The target is thiamin-phosphate pyrophosphorylase.

Target sequence: MRDKQSLPLIWLLSDARNDAQLEQALADLPRGSGFVFRHYHLSPEARRARFDTLAACARRRGHAVVLAGTQDWGADGRYGAPERLGPGLRLATAHDRAEIEAALAARADGIFLSPVFPTASHPGASTLGSAGFHALARLSSVPVIALGGMTAARARDLGWPRWGAIDGLASTKAA

Starting binder sequence: MSESERIDRRLDELHEELWEMQEALNKLIKESGGSDDDELWELMIVLMIIIEALGKIRAERRQ

A model of the two together, with the target as the first chain:
């Protein structure tokens, strides 16, 4: 993992839909990537057990381990709405200018800006698109992580190397 | 104008110049076929890190 000067470039985010692929996906990520454990669907006990397993997998590859939650499970940081951030690495979610400003006011270390592109899970939802993403990202004084419909190919099309995905990193062994 | 304000203005100008370089590099990457030149993509990564570091410096000076 890189020092305080930069965040990991590539971020895998967990969800019930990609759970079965997560161990392999964590092994396949470039060393020193980021991992956000979400898994809101599990009971507290199962959630902790799954976190421990995946955090160990992530740490073997040098990945940062970030928790969507407030529990003291030894994560390197927190992910969520700015008011839910805590000690360690502070990764805020944002969808528009007001939320970027709130993230900065909450002293976020990085901002997940979403949704950039359409996703299968929300096919009719509006998205930022390339122009909207760039306009918003420039407002941030901290690194911005593109999220929502992201793949390696779309990151290249966007011109933005710092990105994250649920499906685009874990659900396929595409070419 | 104070020396600190002069430095901040020069940092703002540098930051805008770096964003202009990022736009130009993005355009060049698209012209090269997008996926074909890993060295240009590595350059984009370095440029983004520079932009982010400068953004942090500028923000810290305003606190």
């Amino acid at each position: 993992m890189r020092d305080k000067q930069s965040l990991p470039l590539i971020w895998l985010l967990s969800d019930a839909r990609n759970d079965a692929q997560l161990e392999q996906a964590l092994a396949d990520l470039p060393r020193g990537s980021g991992f956000v454990f979400r898994h809101y669907h599990l009971s507290p006990e199962a959630r902790r057990a799954r976190f421990d397993t995946l955090a160990a997998c992530a740490r073997r590859r040098g990945h940062a381990v970030v928790l969507a939650g407030t529990q003291d499970w030894g994560a390197d940081g927190r992910y969520g709405a700015p008011e839910r951030l805590g000690p360690g690495l502070r990764l805020a979610t944002a969808h528009d200018r007001a939320e970027i400003e709130a993230a900065l006011a909450a002293r976020a270390d990085g901002i997940f800006l979403s949704p950039v592109f359409p996703t299968a899970s929300h096919p009719g939802a509006s998205t930022l698109g390339s122009a909207g993403f760039h306009a918003l990202a420039r407002l941030s004084s901290v690194p911005v992580i593109a999220l929502g419909g992201m793949t390696a190919a779309r990151a290249r099309d966007l011109g933005w190397p710092r990105w994250g995905a649920i499906d685009g990193l874990a659900s396929t062994k595409a070419a | 104008m104070s020396e600190s304000e002069r430095i901040d203005r020069r940092l703002d100008e540098l930051h805008e110049e770096l964003w202009e370089m990022q736009e130009a590099l993005n355009k060049l990457i698209k012209e090269s076929g997008g996926s074909d030149d890993d060295e240009l993509w590595e350059l984009m990564i370095v440029l983004m890190i520079i932009i982010e570091a400068l953004g942090k410096i500028r923000a810290e000076r305003r606190q």

Every structure and binding outcome here is a computed prediction, and none has been measured.

The first variant changes the binder by Lys30→Tyr + Glu52→Asp + Lys56→Ile + Ala59→Leu. Lys30 hydrogen-bonds to the backbone of target Asp157, while Glu52 rests against target Pro143 and forms a salt bridge with target Arg162. Lys56 and Ala59 only graze the target. Predicted binding is far weaker, so the starting design remains the incumbent, the best design so far. The variant cannot be placed reliably on the target, perhaps because polar anchors on both helices change at once.

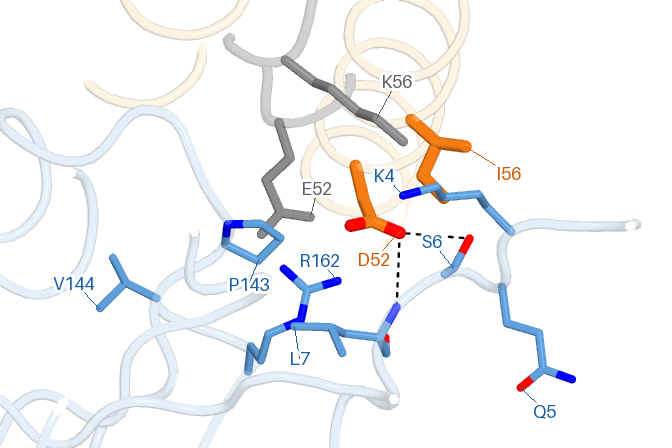
Glu52→Asp + Lys56→Ile near target Lys4, Pro143 and Arg162, with old side chains gray, new ones orange and target residues blue. Dashes in these pictures mark polar contacts in a single prediction; the discussion ignores those that don't recur across predictions.

Asn26→His + Asp37→Leu + Gly55→Leu + Ala59→Met replaces residues in light contact: Asn26 with target residues 156–159, Asp37 with target Arg156, and the other two with target Ser141. This variant scores far below the incumbent. The binder shifts, none of the new residues keeps a consistent contact, and binder Lys30 loses its hydrogen bond. The added bulk may not fit where the two surfaces already approach each other.

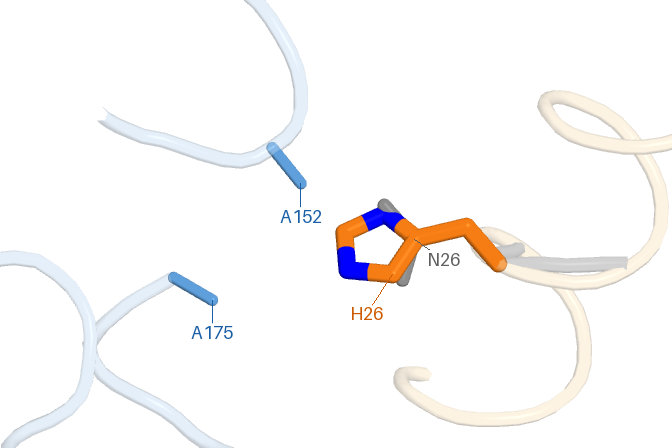
Asn26→His with target Ala152 and Ala175, the earlier binder superimposed on the variant's pose.

In Gln22→Ser + Glu23→Thr + Glu52→Trp, each original residue has a polar partner on the target: the Gly159 backbone for Gln22, Arg138 for Glu23 and Arg162 for Glu52. The result is a large predicted loss, with no dependable pose. Serine may be too short to make glutamine's hydrogen bond, and neither threonine nor tryptophan has the charge for a salt bridge.

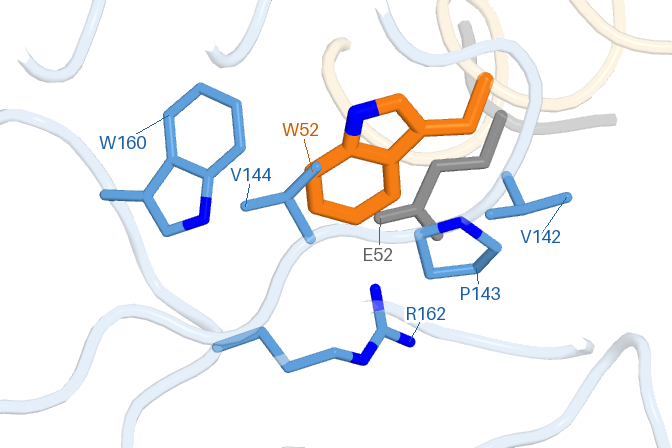
Glu52→Trp beside target Pro143, Trp160 and Arg162.

Gln22→Leu + Glu23→Trp + Gly34→Asp + Trp41→Gln alters two of the same polar residues and a loop glycine near target Arg156. It also replaces Trp41, which lies across target Ala155, Arg156, Gly159, Trp160 and Pro161. The modelled interaction gets much weaker, and the binder's placement becomes uncertain. Losing the broad indole ring is a plausible cause, though the edits also remove the groups behind a hydrogen bond and a salt bridge.

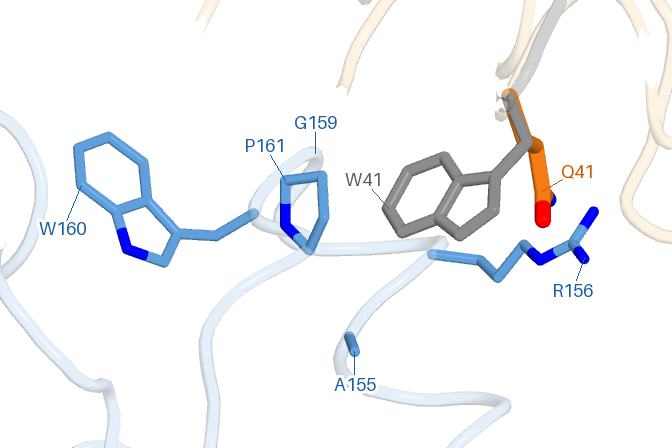
Trp41→Gln with target Arg156, Trp160 and Pro161, the variant superimposed on the earlier pose.

Next comes Glu23→Asp + Asp38→Leu + Met48→Leu + Gln63→Asp. Glu23 and Asp38 pair with target Arg138 and Arg156, respectively. Met48 sits against target Trp160 and Pro161, and Gln63 brushes target Arg107. Predicted binding is much weaker. Binder Asp23 and Leu48 keep their predecessors' partners, but Leu38 hardly reaches target Arg156. The missing salt bridge is the likeliest explanation, although this variant does not isolate it.

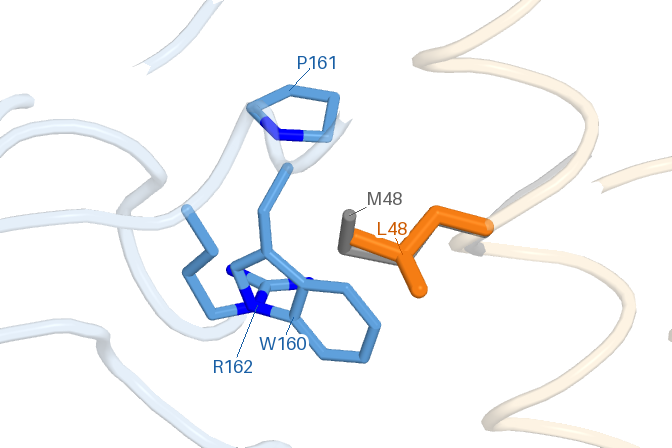
Met48→Leu beside target Trp160, Pro161 and Arg162.

Asn26→Gln + Trp41→His + Met48→Trp lengthens a residue that skims target residues 156–159 and changes two that cover target Trp160 and Pro161. It scores far below the incumbent, and no trustworthy pose emerges. Histidine offers less surface than tryptophan, and a large ring at binder position 48 may crowd the interface instead of making up the difference.

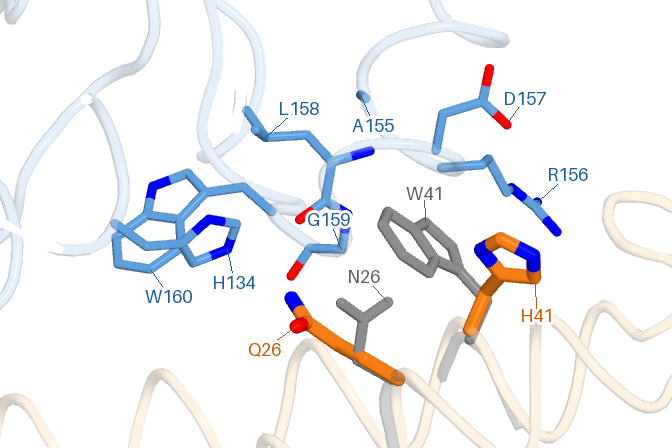
Trp41→His + Asn26→Gln with target His134 and Ala155 through Trp160, the variant superimposed on the earlier pose.

Ile49→Leu + Glu52→Asp + Ala59→Gly lies entirely in the binder's second helix. Ile49 has no regular partner, Glu52 meets target Pro143 and Arg162, and Ala59 grazes target Ser141. A large predicted loss follows. Binder Asp52 keeps both its packing and its salt bridge, Leu49 just reaches target Arg162, and Gly59 falls out of contact, so the contacts explain little. Aspartate and glycine both favor helices less than the residues they replace, which may matter.

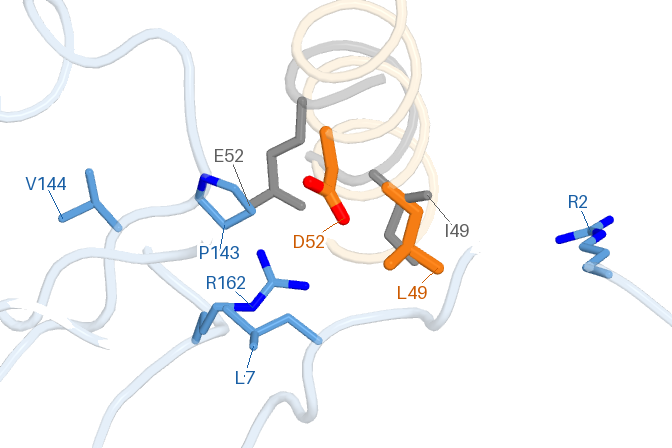
Glu52→Asp + Ile49→Leu near target Leu7, Pro143 and Arg162.

Glu23→Lys + Lys30→Ile + Glu52→Met changes the partners of target Arg138, Asp157 and Arg162, in that order. The modelled interaction gets far weaker, leaving no reliable placement. The likely problem is polar mismatch: lysine brings a positive charge toward an arginine, while isoleucine and methionine cannot reproduce the hydrogen bond and salt bridge they replace.

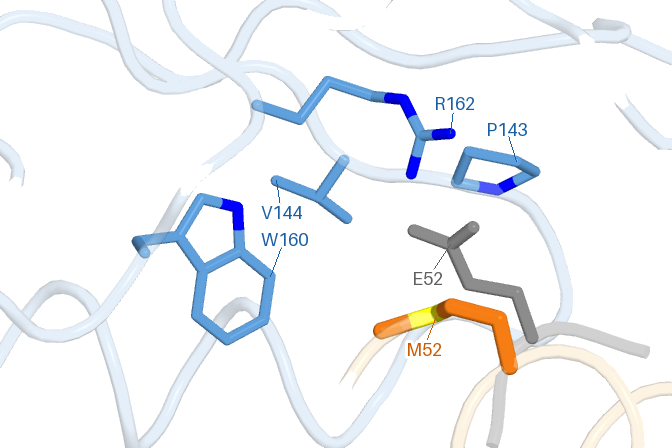
Glu52→Met beside target Pro143, Val144, Trp160 and Arg162.

With Lys30→Arg + Asp37→Glu + Ile49→Met, each residue keeps its chemical class. Lys30 bonds to the backbone of target Asp157, Asp37 brushes target Arg156, and Ile49 lacks a stable contact. Predicted binding is essentially unchanged, and the incumbent stays. The new side chains only skim target Asp157, Arg156 and Leu9, respectively. The hydrogen bond from binder position 30 disappears at no evident net cost, which suggests that it is dispensable.

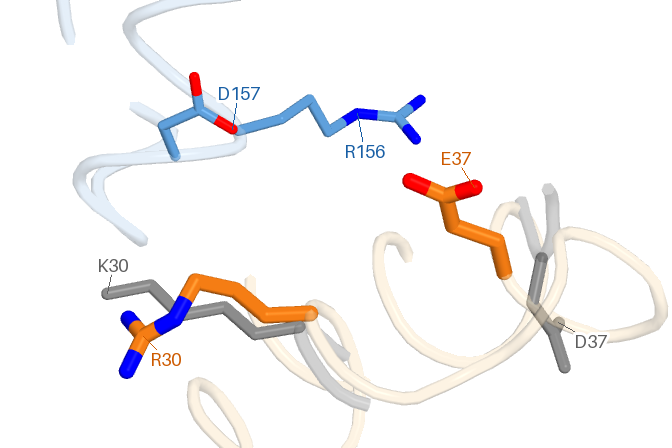
Lys30→Arg + Asp37→Glu near target Arg156 and Asp157.

Met44→Ile + Ile45→Leu + Ile49→Val reshapes three hydrophobic residues. Met44 touches target Pro161, Ile45 touches target Leu9 and Pro161, and Ile49 is unengaged. The variant scores below the incumbent. Binder positions 44 and 45 keep their partners, but the first helix trades hydrogen bonds: Gln22 and Lys30 lose theirs, and Asn26 gains one to target His134. Binder Trp19 and Met48 also add packing. The altered shapes may nudge the interface into a less favorable arrangement.

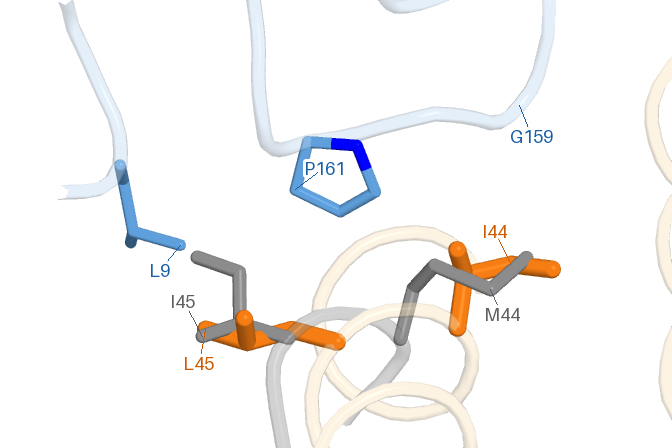
Ile45→Leu + Met44→Ile beside target Leu9, Gly159 and Pro161.

Asn26→Thr + Lys30→Asn + Trp41→Glu + Met48→Phe edits four residues facing the target's 155–161 segment, where Trp41 lies most broadly and Asn26 most lightly. Predicted binding is far weaker. Binder Glu41 forms a salt bridge with target Arg156, Thr26 meets target Gly159, and Phe48 covers target Trp160 through Arg162. However, binder Asn30 makes only slight contact, Asp38 loses its own bridge, and Ile45 leaves target Leu9. The new ion pair apparently just replaces an existing one, while most of the tryptophan's packing is lost.

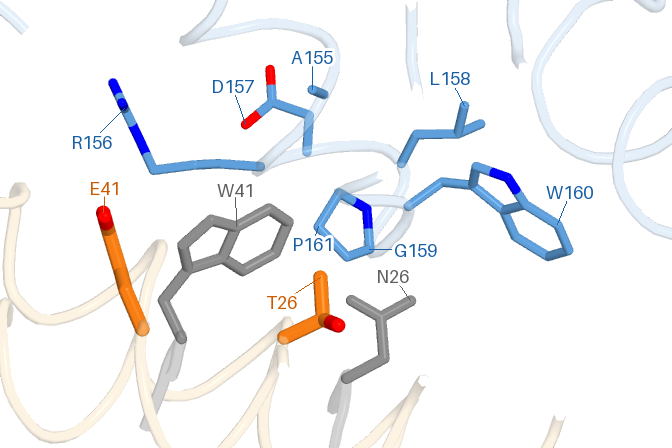
Trp41→Glu + Asn26→Thr along target Ala155 through Pro161.

In Glu20→Ala + Gln22→His + Ser35→Gln, the original Glu20 has no regular partner, Gln22 bonds to the backbone of target Gly159, and Ser35 grazes target Arg156. The modelled interaction gets stronger, and this variant becomes the incumbent. Binder His22 preserves the hydrogen bond and also rests against target Trp160, whereas Ala20 and Gln35 make no lasting contact. A ring that can both bond and pack plausibly helps, though the other edits may contribute, for example through alanine's preference for helices.

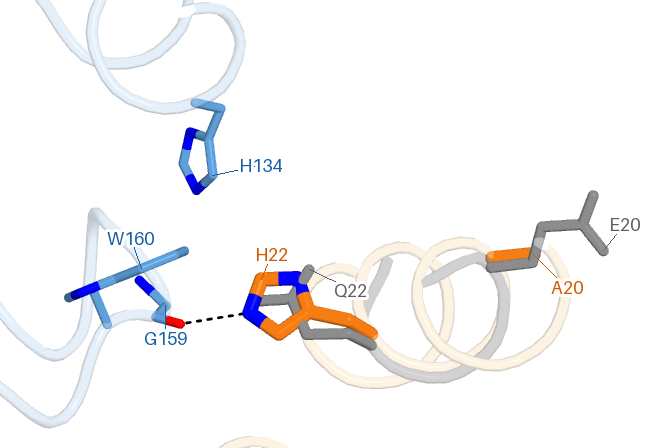
Gln22→His + Glu20→Ala with target His134, Gly159 and Trp160.

His15→Asp + Ile45→Thr + Gly55→Ala is made on that background. His15 has no consistent contact, Ile45 sits on target Leu9 and Pro161, and Gly55 skims target Ser141. The outcome is a predicted gain, and all three edits are carried forward. Binder Thr45 keeps both partners, Ala55 settles against target Ser141, and Asp15 just reaches target Arg138. A small, helix-favoring alanine and an acid near an arginine could each be useful, but their effects cannot be separated.

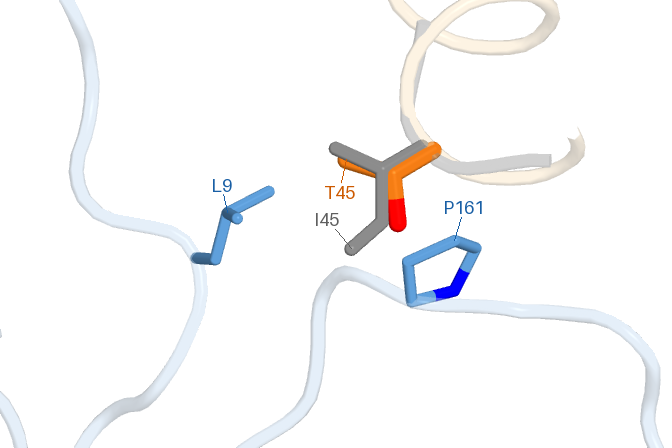
Ile45→Thr beside target Leu9 and Pro161.

Met44→Phe + Glu52→Asp + Lys56→Glu follows. In the incumbent, Met44 contacts target Gly159 and Pro161, Glu52 engages target Pro143 and Arg162, and Lys56 brushes target Ser141. The variant scores far below it. Binder Glu56 gains a salt bridge to target Lys4 and Asp52 keeps its partners, but Phe44 loses target Pro161 and Thr45 loses target Leu9. Poorer packing may be responsible, as may the shorter acid at position 52, which appears in two earlier large predicted losses.

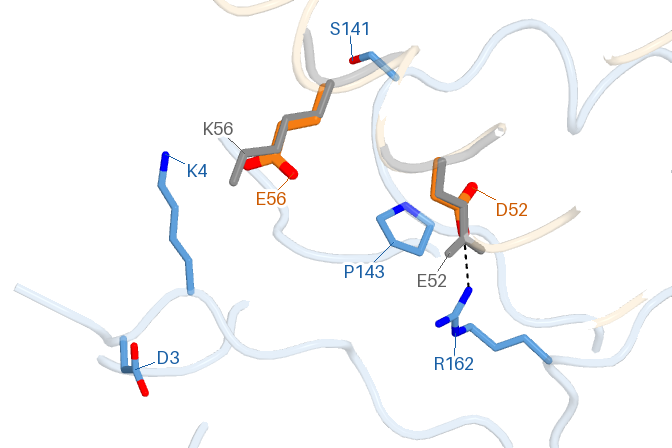
Glu52→Asp + Lys56→Glu near target Lys4, Ser141, Pro143 and Arg162.

Ser32→Thr + Asp38→Glu + Met48→Val + Ile49→Arg spans both helices. Ser32 is unengaged, Asp38 pairs with target Arg156, Met48 covers target Trp160 and Pro161, and Ile49 now grazes target Arg162. Predicted binding is stronger, making this the new incumbent. Binder Glu38 and Val48 retain the old contacts, and Arg49 lies against target Leu9 despite the nearby positive charge of target Arg162. Elsewhere, binder Trp19, His22 and the Gln35 backbone pick up target Ala137, His134 and Arg156, respectively, while binder His22, Met44 and Thr45 give up target Trp160, Pro161 and Leu9. The gain may reflect this overall resettling more than any single edit.

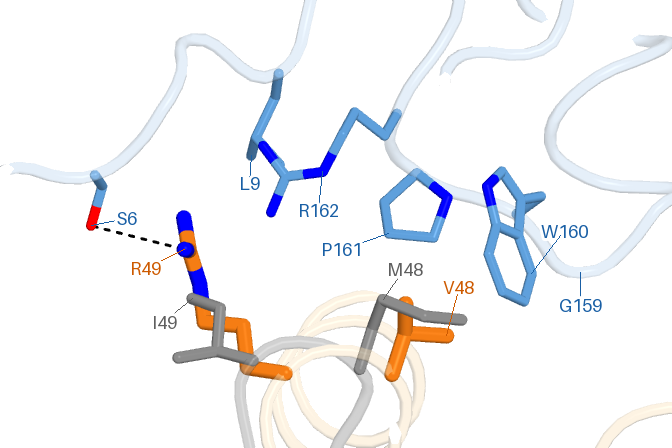
Met48→Val + Ile49→Arg near target Leu9, Trp160, Pro161 and Arg162.

Glu16→Trp + Trp41→Asp + Arg49→Tyr replaces an acid now paired with target Arg138, the ring over the target's 155–161 segment, and the arginine against target Leu9. The modelled interaction gets much weaker, and the edits are discarded. No reliable pose is found, probably because a small, charged aspartate cannot cover the tryptophan's patch and a salt bridge is removed at the same time.

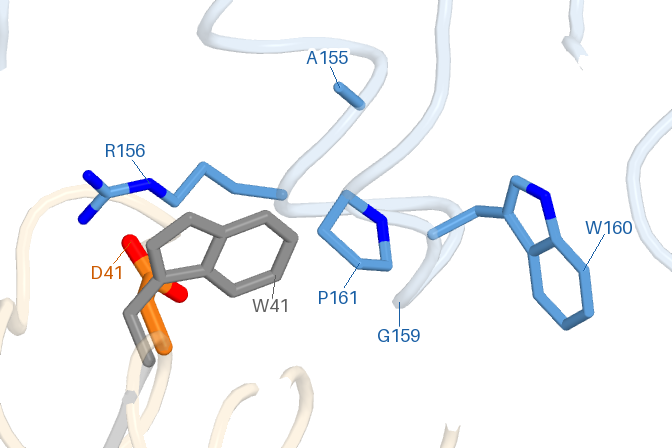
Trp41→Asp with target Arg156, Trp160 and Pro161, the variant superimposed on the earlier pose.

The best design overall carries His15→Asp + Glu20→Ala + Gln22→His + Ser32→Thr + Ser35→Gln + Asp38→Glu + Ile45→Thr + Met48→Val + Ile49→Arg + Gly55→Ala. Its predicted binding is far stronger than that of the starting design, and its interface is modelled with confidence.

Final binder sequence: MSESERIDRRLDELDEELWAMHEALNKLIKETGGQDDEELWELMTVLVRIIEALAKIRAERRQ

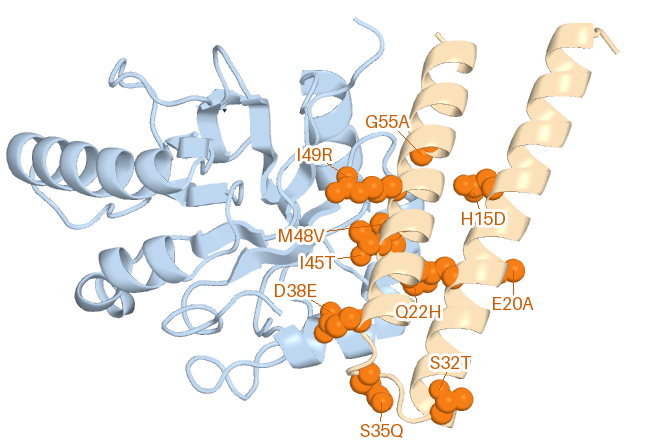
The whole final complex, with the target pale blue, the binder pale orange and side chains that differ from the start as orange spheres.

Against this target, the predictions favor a binder that covers the loop at target Gly159, Trp160 and Pro161 and places acids opposite the surrounding arginines. Binder Trp41 spreads over that loop and the adjoining helix, and every variant replacing it shows a large predicted loss, though always alongside other edits. Binder Trp19, never edited, covers target His134, Ala137, Arg138 and Trp160. Smaller side chains on the binder, Met44, Thr45 and Val48, complete the packing.

Around this core, the favored pairings are binder Asp15 and Glu16 with target Arg138, an acid at binder position 38 with target Arg156, and binder Glu52 with target Arg162. Binder position 22 suits a hydrogen-bond donor to the backbone of target Gly159, with histidine adding packing as well. Binder Asn26 and Lys30 bond to the backbone of target Asp157, although arginine appears tolerated at position 30.

The predictions argue against replacing binder Trp41 with a smaller polar residue, removing the acids that face arginines, shortening Glu52 to aspartate, or putting aromatic rings at positions 44 and 48. These cautions all come from combined edits, but together they suggest that a new salt bridge is unlikely to make up for disturbed packing on the target's loop.